Client: My target is a putative quinol monooxygenase from Alteromonadaceae, possibly just one domain of it: GRSDAFTRGGFAIMPHATAPLSLMLYVVEKEVSLKKIILSGYIDVPNDQIKLVKSALPKHIELTQQENGCLTFKVTQRTNEPNIFDVYEEFVDKEAFEKHQKRVSNSDWGIASKNALRHYVITEV

The starting binder is an antibody Fv: VH: QVQLQQPGAELVMPGASVKLSCKASGYTFTNSYMHWVKQRPGEGLEWIGEINTRSDRTNDNQKFKGKATLTVDKSSSTAYMQLSSLTSEDSAVYYCARAGSPGGRVLVMDYWGQGTSVTVSS VL: DIQMTQSPSSLSASLGGKVTITCKASQDFIYYLAWYQHKPGKGPRLLIHYTSKLHPGIPSRFSGSGSGRDYSFSISNLEPVDIATYYCLQSARGITFGAGTKLELK

Folding the sequences together gives this model.
């Protein structure tokens, strides 16, 4: 992680027209430390486990959307490839994402999907 | 108890093709990816590609497109890599490796075969 | 694809000592970094995955850390069985090995 809140690669807040320059620099420096976590990809579920995974999915979505720091959470079964579930996740920061991962590993969803093949890309933005 | 069995060596002529095998045991073959990795003498490891053993879908290193073709036989739990139009640059040890998910979140090559030494000579 | 620059290329150390090997990435990534041990005549052996997580059966004297572009791997209390070549692997964008570090004993 970055300990330097002063990097310029991150988020910035646009100032109001009347804001003093020193306030604008202060706000930008504080906001630069935020980095979201984005996970995108899919899982490939064994044909004989599709029903099990589908039945566990609504609760998994509900619990994830209730987590502090979950910004977006979408899991969608493909129409023409019913064993494939597309996944898109956004979390406010690394801590929120890692808490989510820990909860999921022992959850009903984690158990139901244990034999799924995962194909994900995880990025910090 | 996971095992990936590869033949020890193959001697082949330039311009020919060879089909390398990787027989899996000790786990459910279709619950993993199979990867192939090349190592030339005195050099490091180079990833060739992967195959989803359930769907047959592949993801190949661009460098090996047209050179390596990955397939599986689910009934015998065997993965194959065919190398075509062999040259001396293809003389190397070729490993197969299973990709699992230790800890449940990331696919990683966790068990490897012992490798097949391919020698391309006239 | 992300390229990995592994340092040093070779390294000599005493039994019982500690060594550190680094890999520097061409782009920032997180999580998808693994470390492998490779001995002649054998298949590579997974030591560390997910940057810092020990693979089951691997002694705790092996450790890994890092984020962004900078990743490290350490072996403490070196034993004769640790003579090998070590590789990092990133699987965040493409799949790319570092060039390897050959470890020898003094």
């Amino acid at each position: 992680g970055r300990s330097d809140a002063f990097t310029r690669g991150g988020f910035a807040i646009m100032p109001h027209a009347t804001a003093p320059l020193s306030l604008m620099l202060y706000v930008v420096e504080k906001e630069v430390s935020l980095k979201k976590i984005i996970l995108s990809g899919y899982i490939d579920v064994p044909n004989d486990q599709i029903k099990l995974v589908k039945s566990a999915l609504p609760k998994h979505i509900e619990l994830t959307q209730q987590e502090n720091g979950c910004l977006t959470f979408k899991v969608t079964q493909r129409t023409n490839e019913p064993n494939i579930f597309d996944v898109y996740e956004e979390f406010v920061d690394k801590e929120a994402f890692e808490k989510h991962q820990k909860r999921v590993s022992n959850s009903d969803w984690g158990i139901a999907s244990k034999n799924a093949l995962r194909h994900y890309v995880i990025t910090e933005v | 108890q996971v095992q990936l069995q590869q033949p020890g060596a193959e001697l082949v002529m330039p311009g020919a093709s060879v089909k390398l095998s990787c027989k899996a045991s000790g786990y459910t073959f279709t619950n993993s990816y199979m990867h192939w990795v090349k190592q030339r003498p005195g050099e490091g490891l180079e990833w060739i590609g992967e195959i989803n053993t359930r769907s047959d879908r592949t993801n190949d290193n661009q460098k090996f497109k047209g050179k390596a073709t990955l397939t599986v036989d689910k009934s015998s739990s065997t993965a194959y890599m065919q190398l075509s139009s062999l040259t001396s640059e293809d003389s190397a040890v070729y490993y197969c490796a299973r990709a699992g998910s230790p800890g449940g979140r990331v696919l990683v090559m966790d068990y490897w075969g012992q490798g097949t030494s391919v020698t391309v000579s006239s | 694809d992300i390229q990995m620059t592994q340092s040093p290329s070779s390294l000599s150390a005493s039994l019982g000592g500690k060594v550190t090997i680094t890999c520097k990435a061409s782009q920032d990534f997180i999580y998808y970094l693994a470390w492998y041990q490779h001995k002649p005549g054998k298949g590579p052996r997974l030591l560390i995955h997910y940057t810092s997580k020990l693979h089951p059966g691997i002694p705790s004297r092996f450790s890994g850390s890092g984020s962004g572009r900078d990743y490290s791997f350490s072996i403490s209390n070196l034993e004769p069985v640790d003579i090998a070549t070590y590789y990092c692997l990133q699987s965040a964008r493409g799949i790319t090995f570092g060039a390897g570090t050959k470890l020898e004993l003094k």

Where does it sit?

Consultant: On a surface of strands, helices and loops. The heavy chain meets the target around D44, P46, Q101 and N115 to R118, while the light chain lies against target K94, F97, E98, I122 and E124. Numbering runs sequentially along each chain, not by an antibody scheme. All structures and outcomes here are computed, and none is measured.

Client: The first trial is heavy-chain T30N, in CDR-H1, where the threonine grazes target L117. What happens?

Consultant: Predicted binding is about the same. N30 makes no lasting contact. Heavy-chain N31 gains a hydrogen bond to the target N115 backbone, while heavy-chain R54 loses its own bond there and its packing on target L117. The changes may cancel, and the starting design remains the incumbent, the best so far.

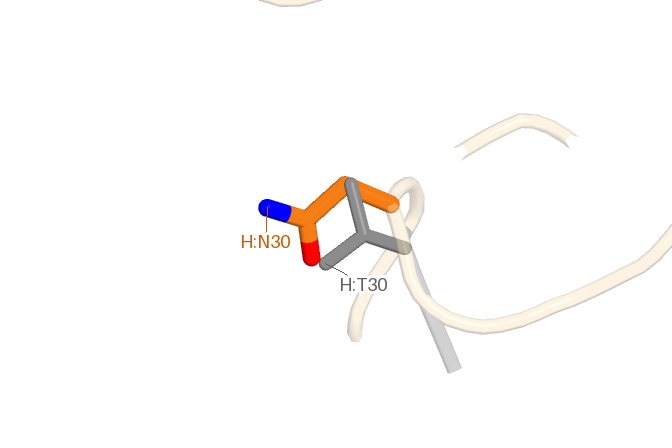
Heavy-chain T30N, with the old side chain gray and the new one orange; target residues, blue in these close-ups, are too distant to appear here. Here and below, any dashes link polar atoms that lie close in one sampled model; the description keeps to bonds found in a majority of the models.

Client: What about heavy-chain L107E? That CDR-H3 leucine only brushes target R118.

Consultant: This variant is predicted to bind more tightly and becomes the incumbent. E107 hydrogen-bonds to the backbone of target R118. A carboxylate can accept a bond that leucine cannot, and its negative charge probably suits the neighborhood of an arginine.

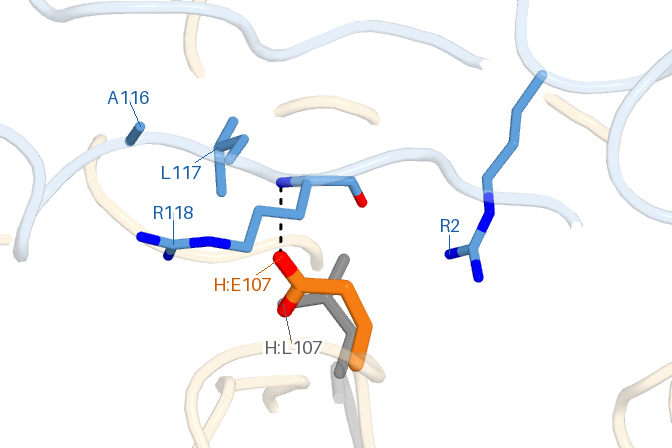
Heavy-chain L107E with target R2, A116, L117 and R118.

Client: With E107 in place, how does heavy-chain G103I do? The glycine, also in CDR-H3, has no steady contact.

Consultant: The prediction hardly moves, so the incumbent stays. Isoleucine finds no partner either, which suggests that this version of the loop has room for it but no use for it.

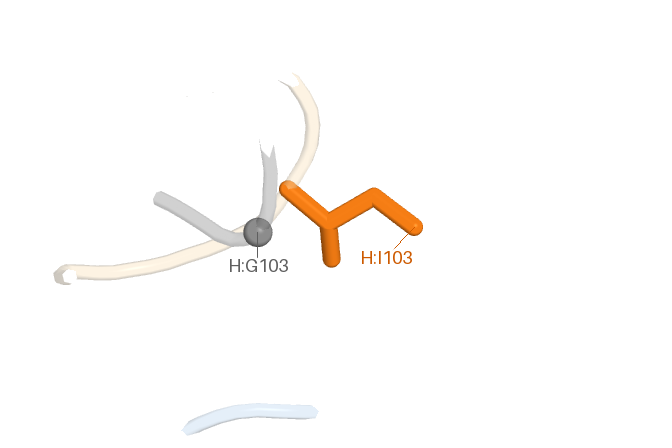
Heavy-chain G103I, with no target residue near enough to draw.

Client: Light-chain Y50, in CDR-L2, hydrogen-bonds to target Q101. What does Y50A do?

Consultant: It is predicted to bind about as well as the incumbent and is set aside. Alanine loses the contact. That bond apparently adds little, perhaps because water can satisfy the glutamine equally well.

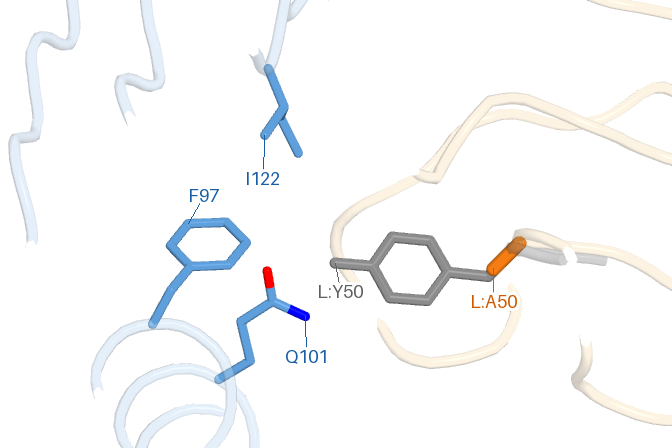
Light-chain Y50A with target F97, Q101 and I122.

Client: And heavy-chain N59K, at a CDR-H2 position with no regular target contact?

Consultant: Predicted binding is unchanged, as is the incumbent. The lysine is longer and positively charged, but it engages nothing on the target.

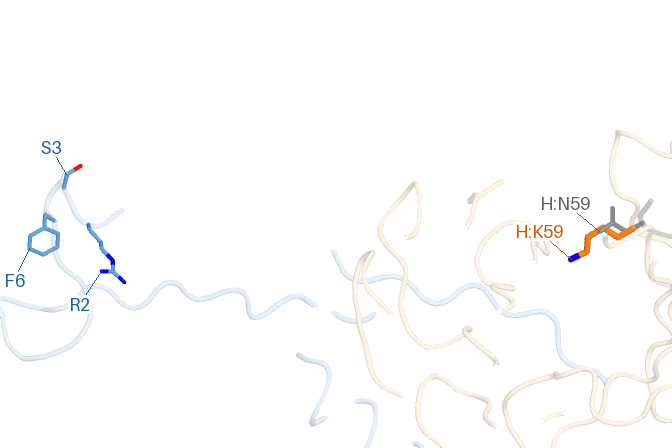
Heavy-chain N59K with target R2, S3 and F6.

Client: Heavy-chain E107 bonds to the target R118 backbone. How does E107D compare?

Consultant: It is predicted to bind more weakly, so glutamate stays. Aspartate makes only glancing contact with target R118, and the hydrogen bond is gone. It has the same charge but is one methylene shorter, so reach seems to matter and charge alone is not enough.

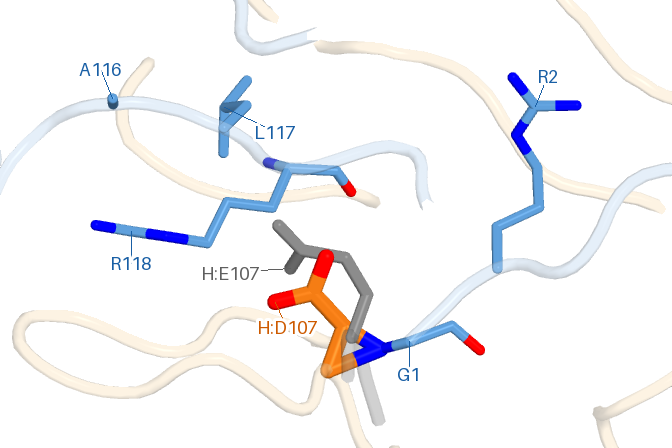
Heavy-chain E107D with target G1, R2, A116, L117 and R118.

Client: What does heavy-chain G103A do to that contact-free glycine position?

Consultant: It leaves predicted binding level and is not kept. Like isoleucine, alanine forms no stable contact, so neither a small nor a bulky hydrophobic group helps this incumbent.

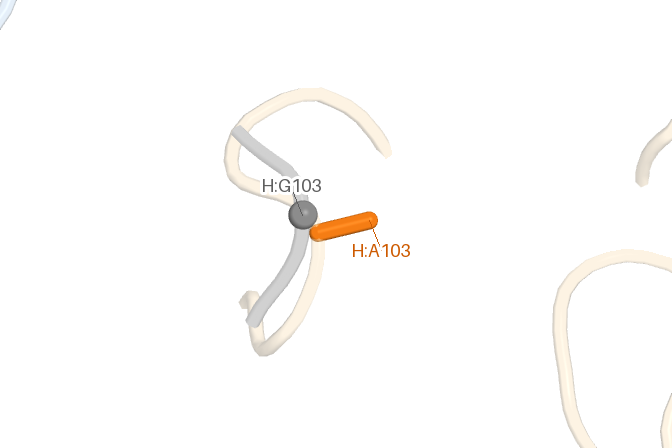
Heavy-chain G103A, with no target residue in drawing range.

Client: Heavy-chain S32, in CDR-H1, lightly touches target L117. What comes of S32A?

Consultant: No real change is predicted, and the incumbent stands. Alanine keeps the same faint contact, so the serine hydroxyl appears dispensable.

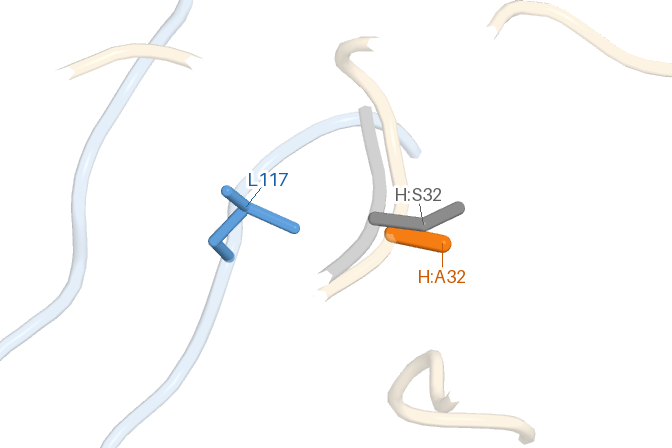
Heavy-chain S32A with target L117.

Client: How about light-chain Q27H? The glutamine is in CDR-L1 and has no steady partner on the target.

Consultant: The two designs are predicted to bind similarly, so glutamine stays. Histidine has no partner either. The bond from heavy-chain E107 to the target R118 backbone drops out, which the local contacts don't explain. It is a caution against reading too much into one modelled hydrogen bond.

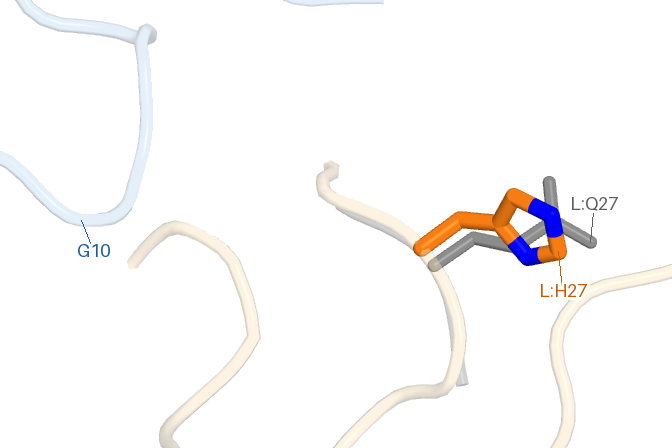
Light-chain Q27H with target G10.

Client: Heavy-chain Y33, in CDR-H1, rests against target L117. What is the result for Y33F?

Consultant: The phenylalanine version is predicted to bind more weakly and is dropped. Its ring still lies on target L117, so the contacts don't account for the loss. The only chemical difference is the hydroxyl, which may help position the ring or suit its polar surroundings.

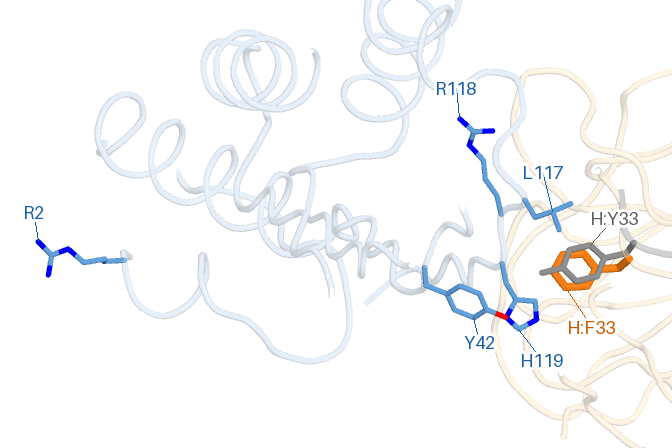
Heavy-chain Y33F with target R2, Y42, L117, R118 and H119.

Client: Then heavy-chain R54K, in CDR-H2. The arginine forms a salt bridge with target D44, hydrogen-bonds to the backbones of target D44 and N115, and packs against target P46 and L117.

Consultant: This design is predicted to bind far more weakly, and arginine stays. No reliable bound arrangement emerges, so there are no new contacts to describe. Lysine keeps the charge, but its single amino group probably cannot replace the broad, flat guanidinium, which donates hydrogen bonds to several partners at once.

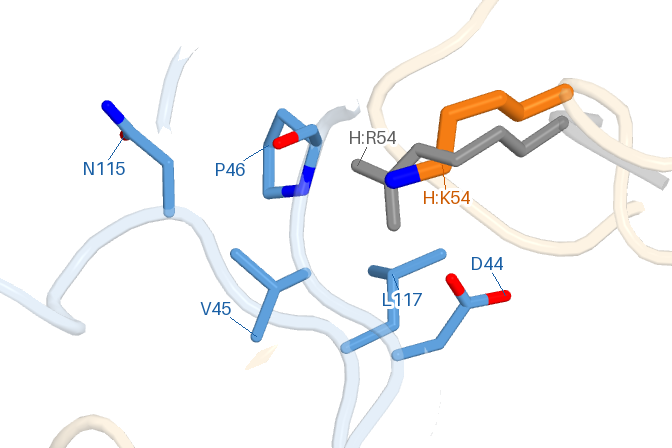
Heavy-chain R54K with target D44, V45, P46, N115 and L117.

Client: What if light-chain Y50, with its bond to target Q101, undergoes Y50M?

Consultant: Predicted binding is essentially the same, and tyrosine remains. Methionine makes no persistent contact. Together with the alanine result, this suggests the interface depends little on this side chain.

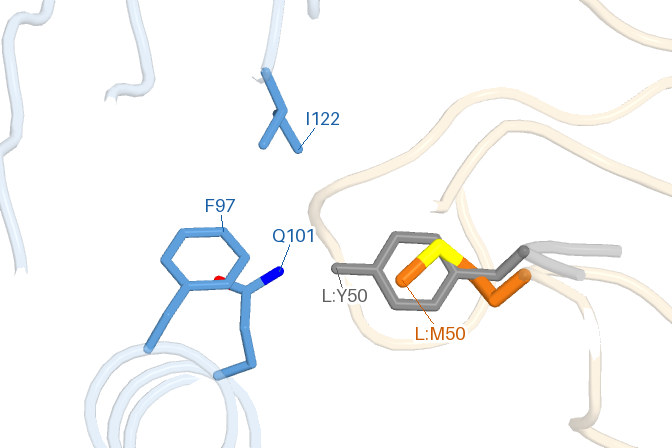
Light-chain Y50M with target F97, Q101 and I122.

Client: And heavy-chain R54H, replacing the arginine that contacts target D44, P46, N115 and L117?

Consultant: It is predicted to bind much more weakly than the incumbent and is discarded. Histidine retains only the packing on target P46, and the binder shifts. Heavy-chain Y33 picks up a hydrogen bond to target H119, while heavy-chain E107 loses its bond to the target R118 backbone. Histidine is shorter and mostly neutral, so with the lysine result, the likely requirement is arginine's combination of reach, charge and hydrogen-bond geometry.

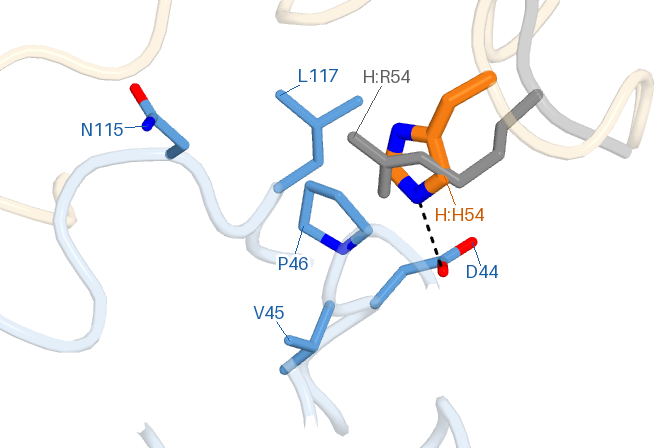
Heavy-chain R54H with target D44, V45, P46, N115 and L117.

Client: Heavy-chain G104, in CDR-H3, hydrogen-bonds through its backbone to target R118. How does G104P fare?

Consultant: With proline, the design is predicted to bind more tightly, and it becomes the incumbent, carrying E107 along. The backbone bond survives, and the ring packs against V104 and S105 in a target helix. Target R118 also gains a hydrogen bond from heavy-chain S101 and a salt bridge with heavy-chain E107. Proline restricts the backbone, so it may hold the loop in a shape that fits the arginine while adding contact of its own.

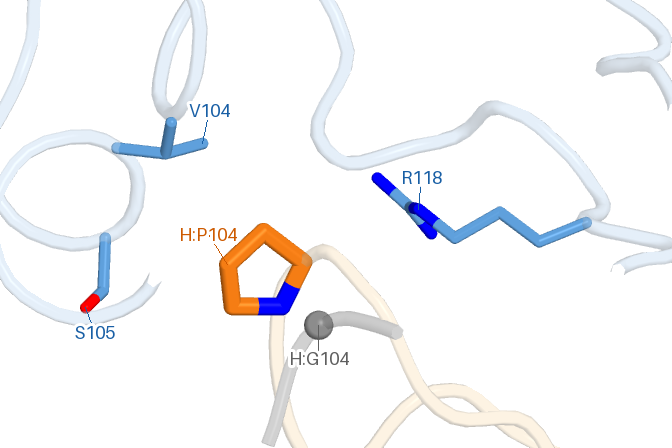
Heavy-chain G104P with target V104, S105 and R118.

Client: What does heavy-chain G103I do on this incumbent, where the glycine now skims target R118?

Consultant: Here it is predicted to bind more weakly, so glycine stays. I103 has no steady contact. Heavy-chain P104 loses its packing on target V104 and its backbone bond to target R118, and heavy-chain S101 loses its bond to that arginine too. A new hydrogen bond from heavy-chain R105 to target Q101 evidently doesn't compensate. The same mutation is neutral without the proline, so the stiffer loop probably needs glycine's backbone freedom next door.

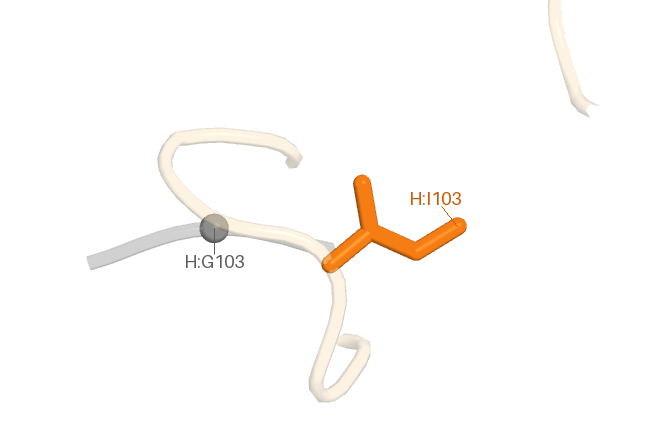
Heavy-chain G103I beside P104, with no target residue close enough to show.

Client: What about light-chain K53T? That CDR-L2 lysine makes no consistent contact.

Consultant: Predicted binding is about equal, and the incumbent holds. Threonine also stays clear of the target. Heavy-chain R105 gains packing on target L39 and a hydrogen bond to target H100, while heavy-chain P104 loses its contact with target V104. Nothing at the mutated position explains these shifts.

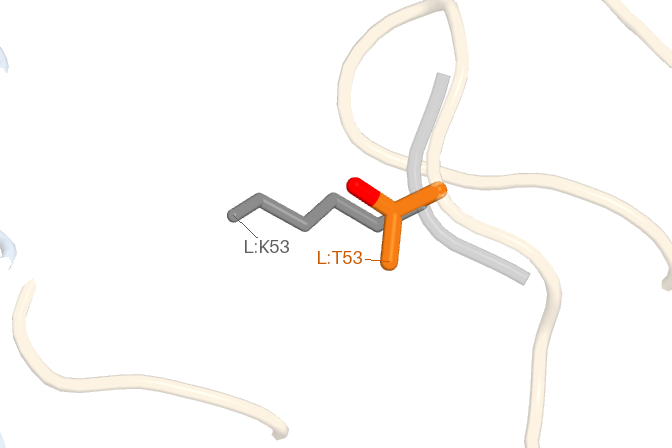
Light-chain K53T, with no target residue near enough to appear.

Client: Which design comes out best overall?

Consultant: The one with heavy-chain L107E + G104P. It is predicted to bind far more tightly than the start, with a confidently modelled interface. Its sequence is: VH: QVQLQQPGAELVMPGASVKLSCKASGYTFTNSYMHWVKQRPGEGLEWIGEINTRSDRTNDNQKFKGKATLTVDKSSSTAYMQLSSLTSEDSAVYYCARAGSPGPRVEVMDYWGQGTSVTVSS VL: DIQMTQSPSSLSASLGGKVTITCKASQDFIYYLAWYQHKPGKGPRLLIHYTSKLHPGIPSRFSGSGSGRDYSFSISNLEPVDIATYYCLQSARGITFGAGTKLELK

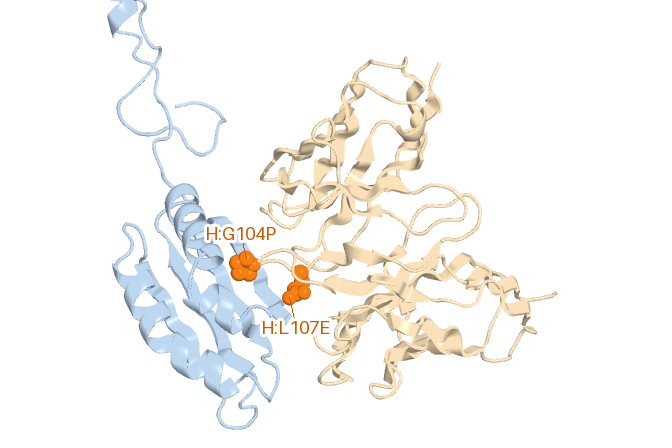
The whole final complex, with the target pale blue, the binder pale orange and the side chains that differ from the start as orange spheres.

Client: So what does this target want from a binder?

Consultant: The predictions favor two heavy-chain anchors. One is arginine at position 54, pairing with target D44 and bonding to the backbone there and at target N115, with heavy-chain Y33 nearby on target L117. The other is CDR-H3 fitted around target R118: a glutamate at 107 long enough to reach it, a proline at 104 against the target helix, and a flexible glycine at 103, with heavy-chain S101 adding a hydrogen bond.

Light-chain I30, Y31 and Y32 cover target I122 and its surroundings with hydrophobic and aromatic side chains, and heavy-chain R105 pairs with target E89, though no trial tests these residues. Heavy-chain 30, 32 and 59 and light-chain 27, 50 and 53 tolerate the mutations tried without predicted gain.

The predictions argue against lysine or histidine at heavy-chain 54, aspartate at 107, phenylalanine at 33, and isoleucine at 103 once the proline is present. At this site, keeping a residue's charge or ring is not enough when its length or hydrogen-bonding groups change.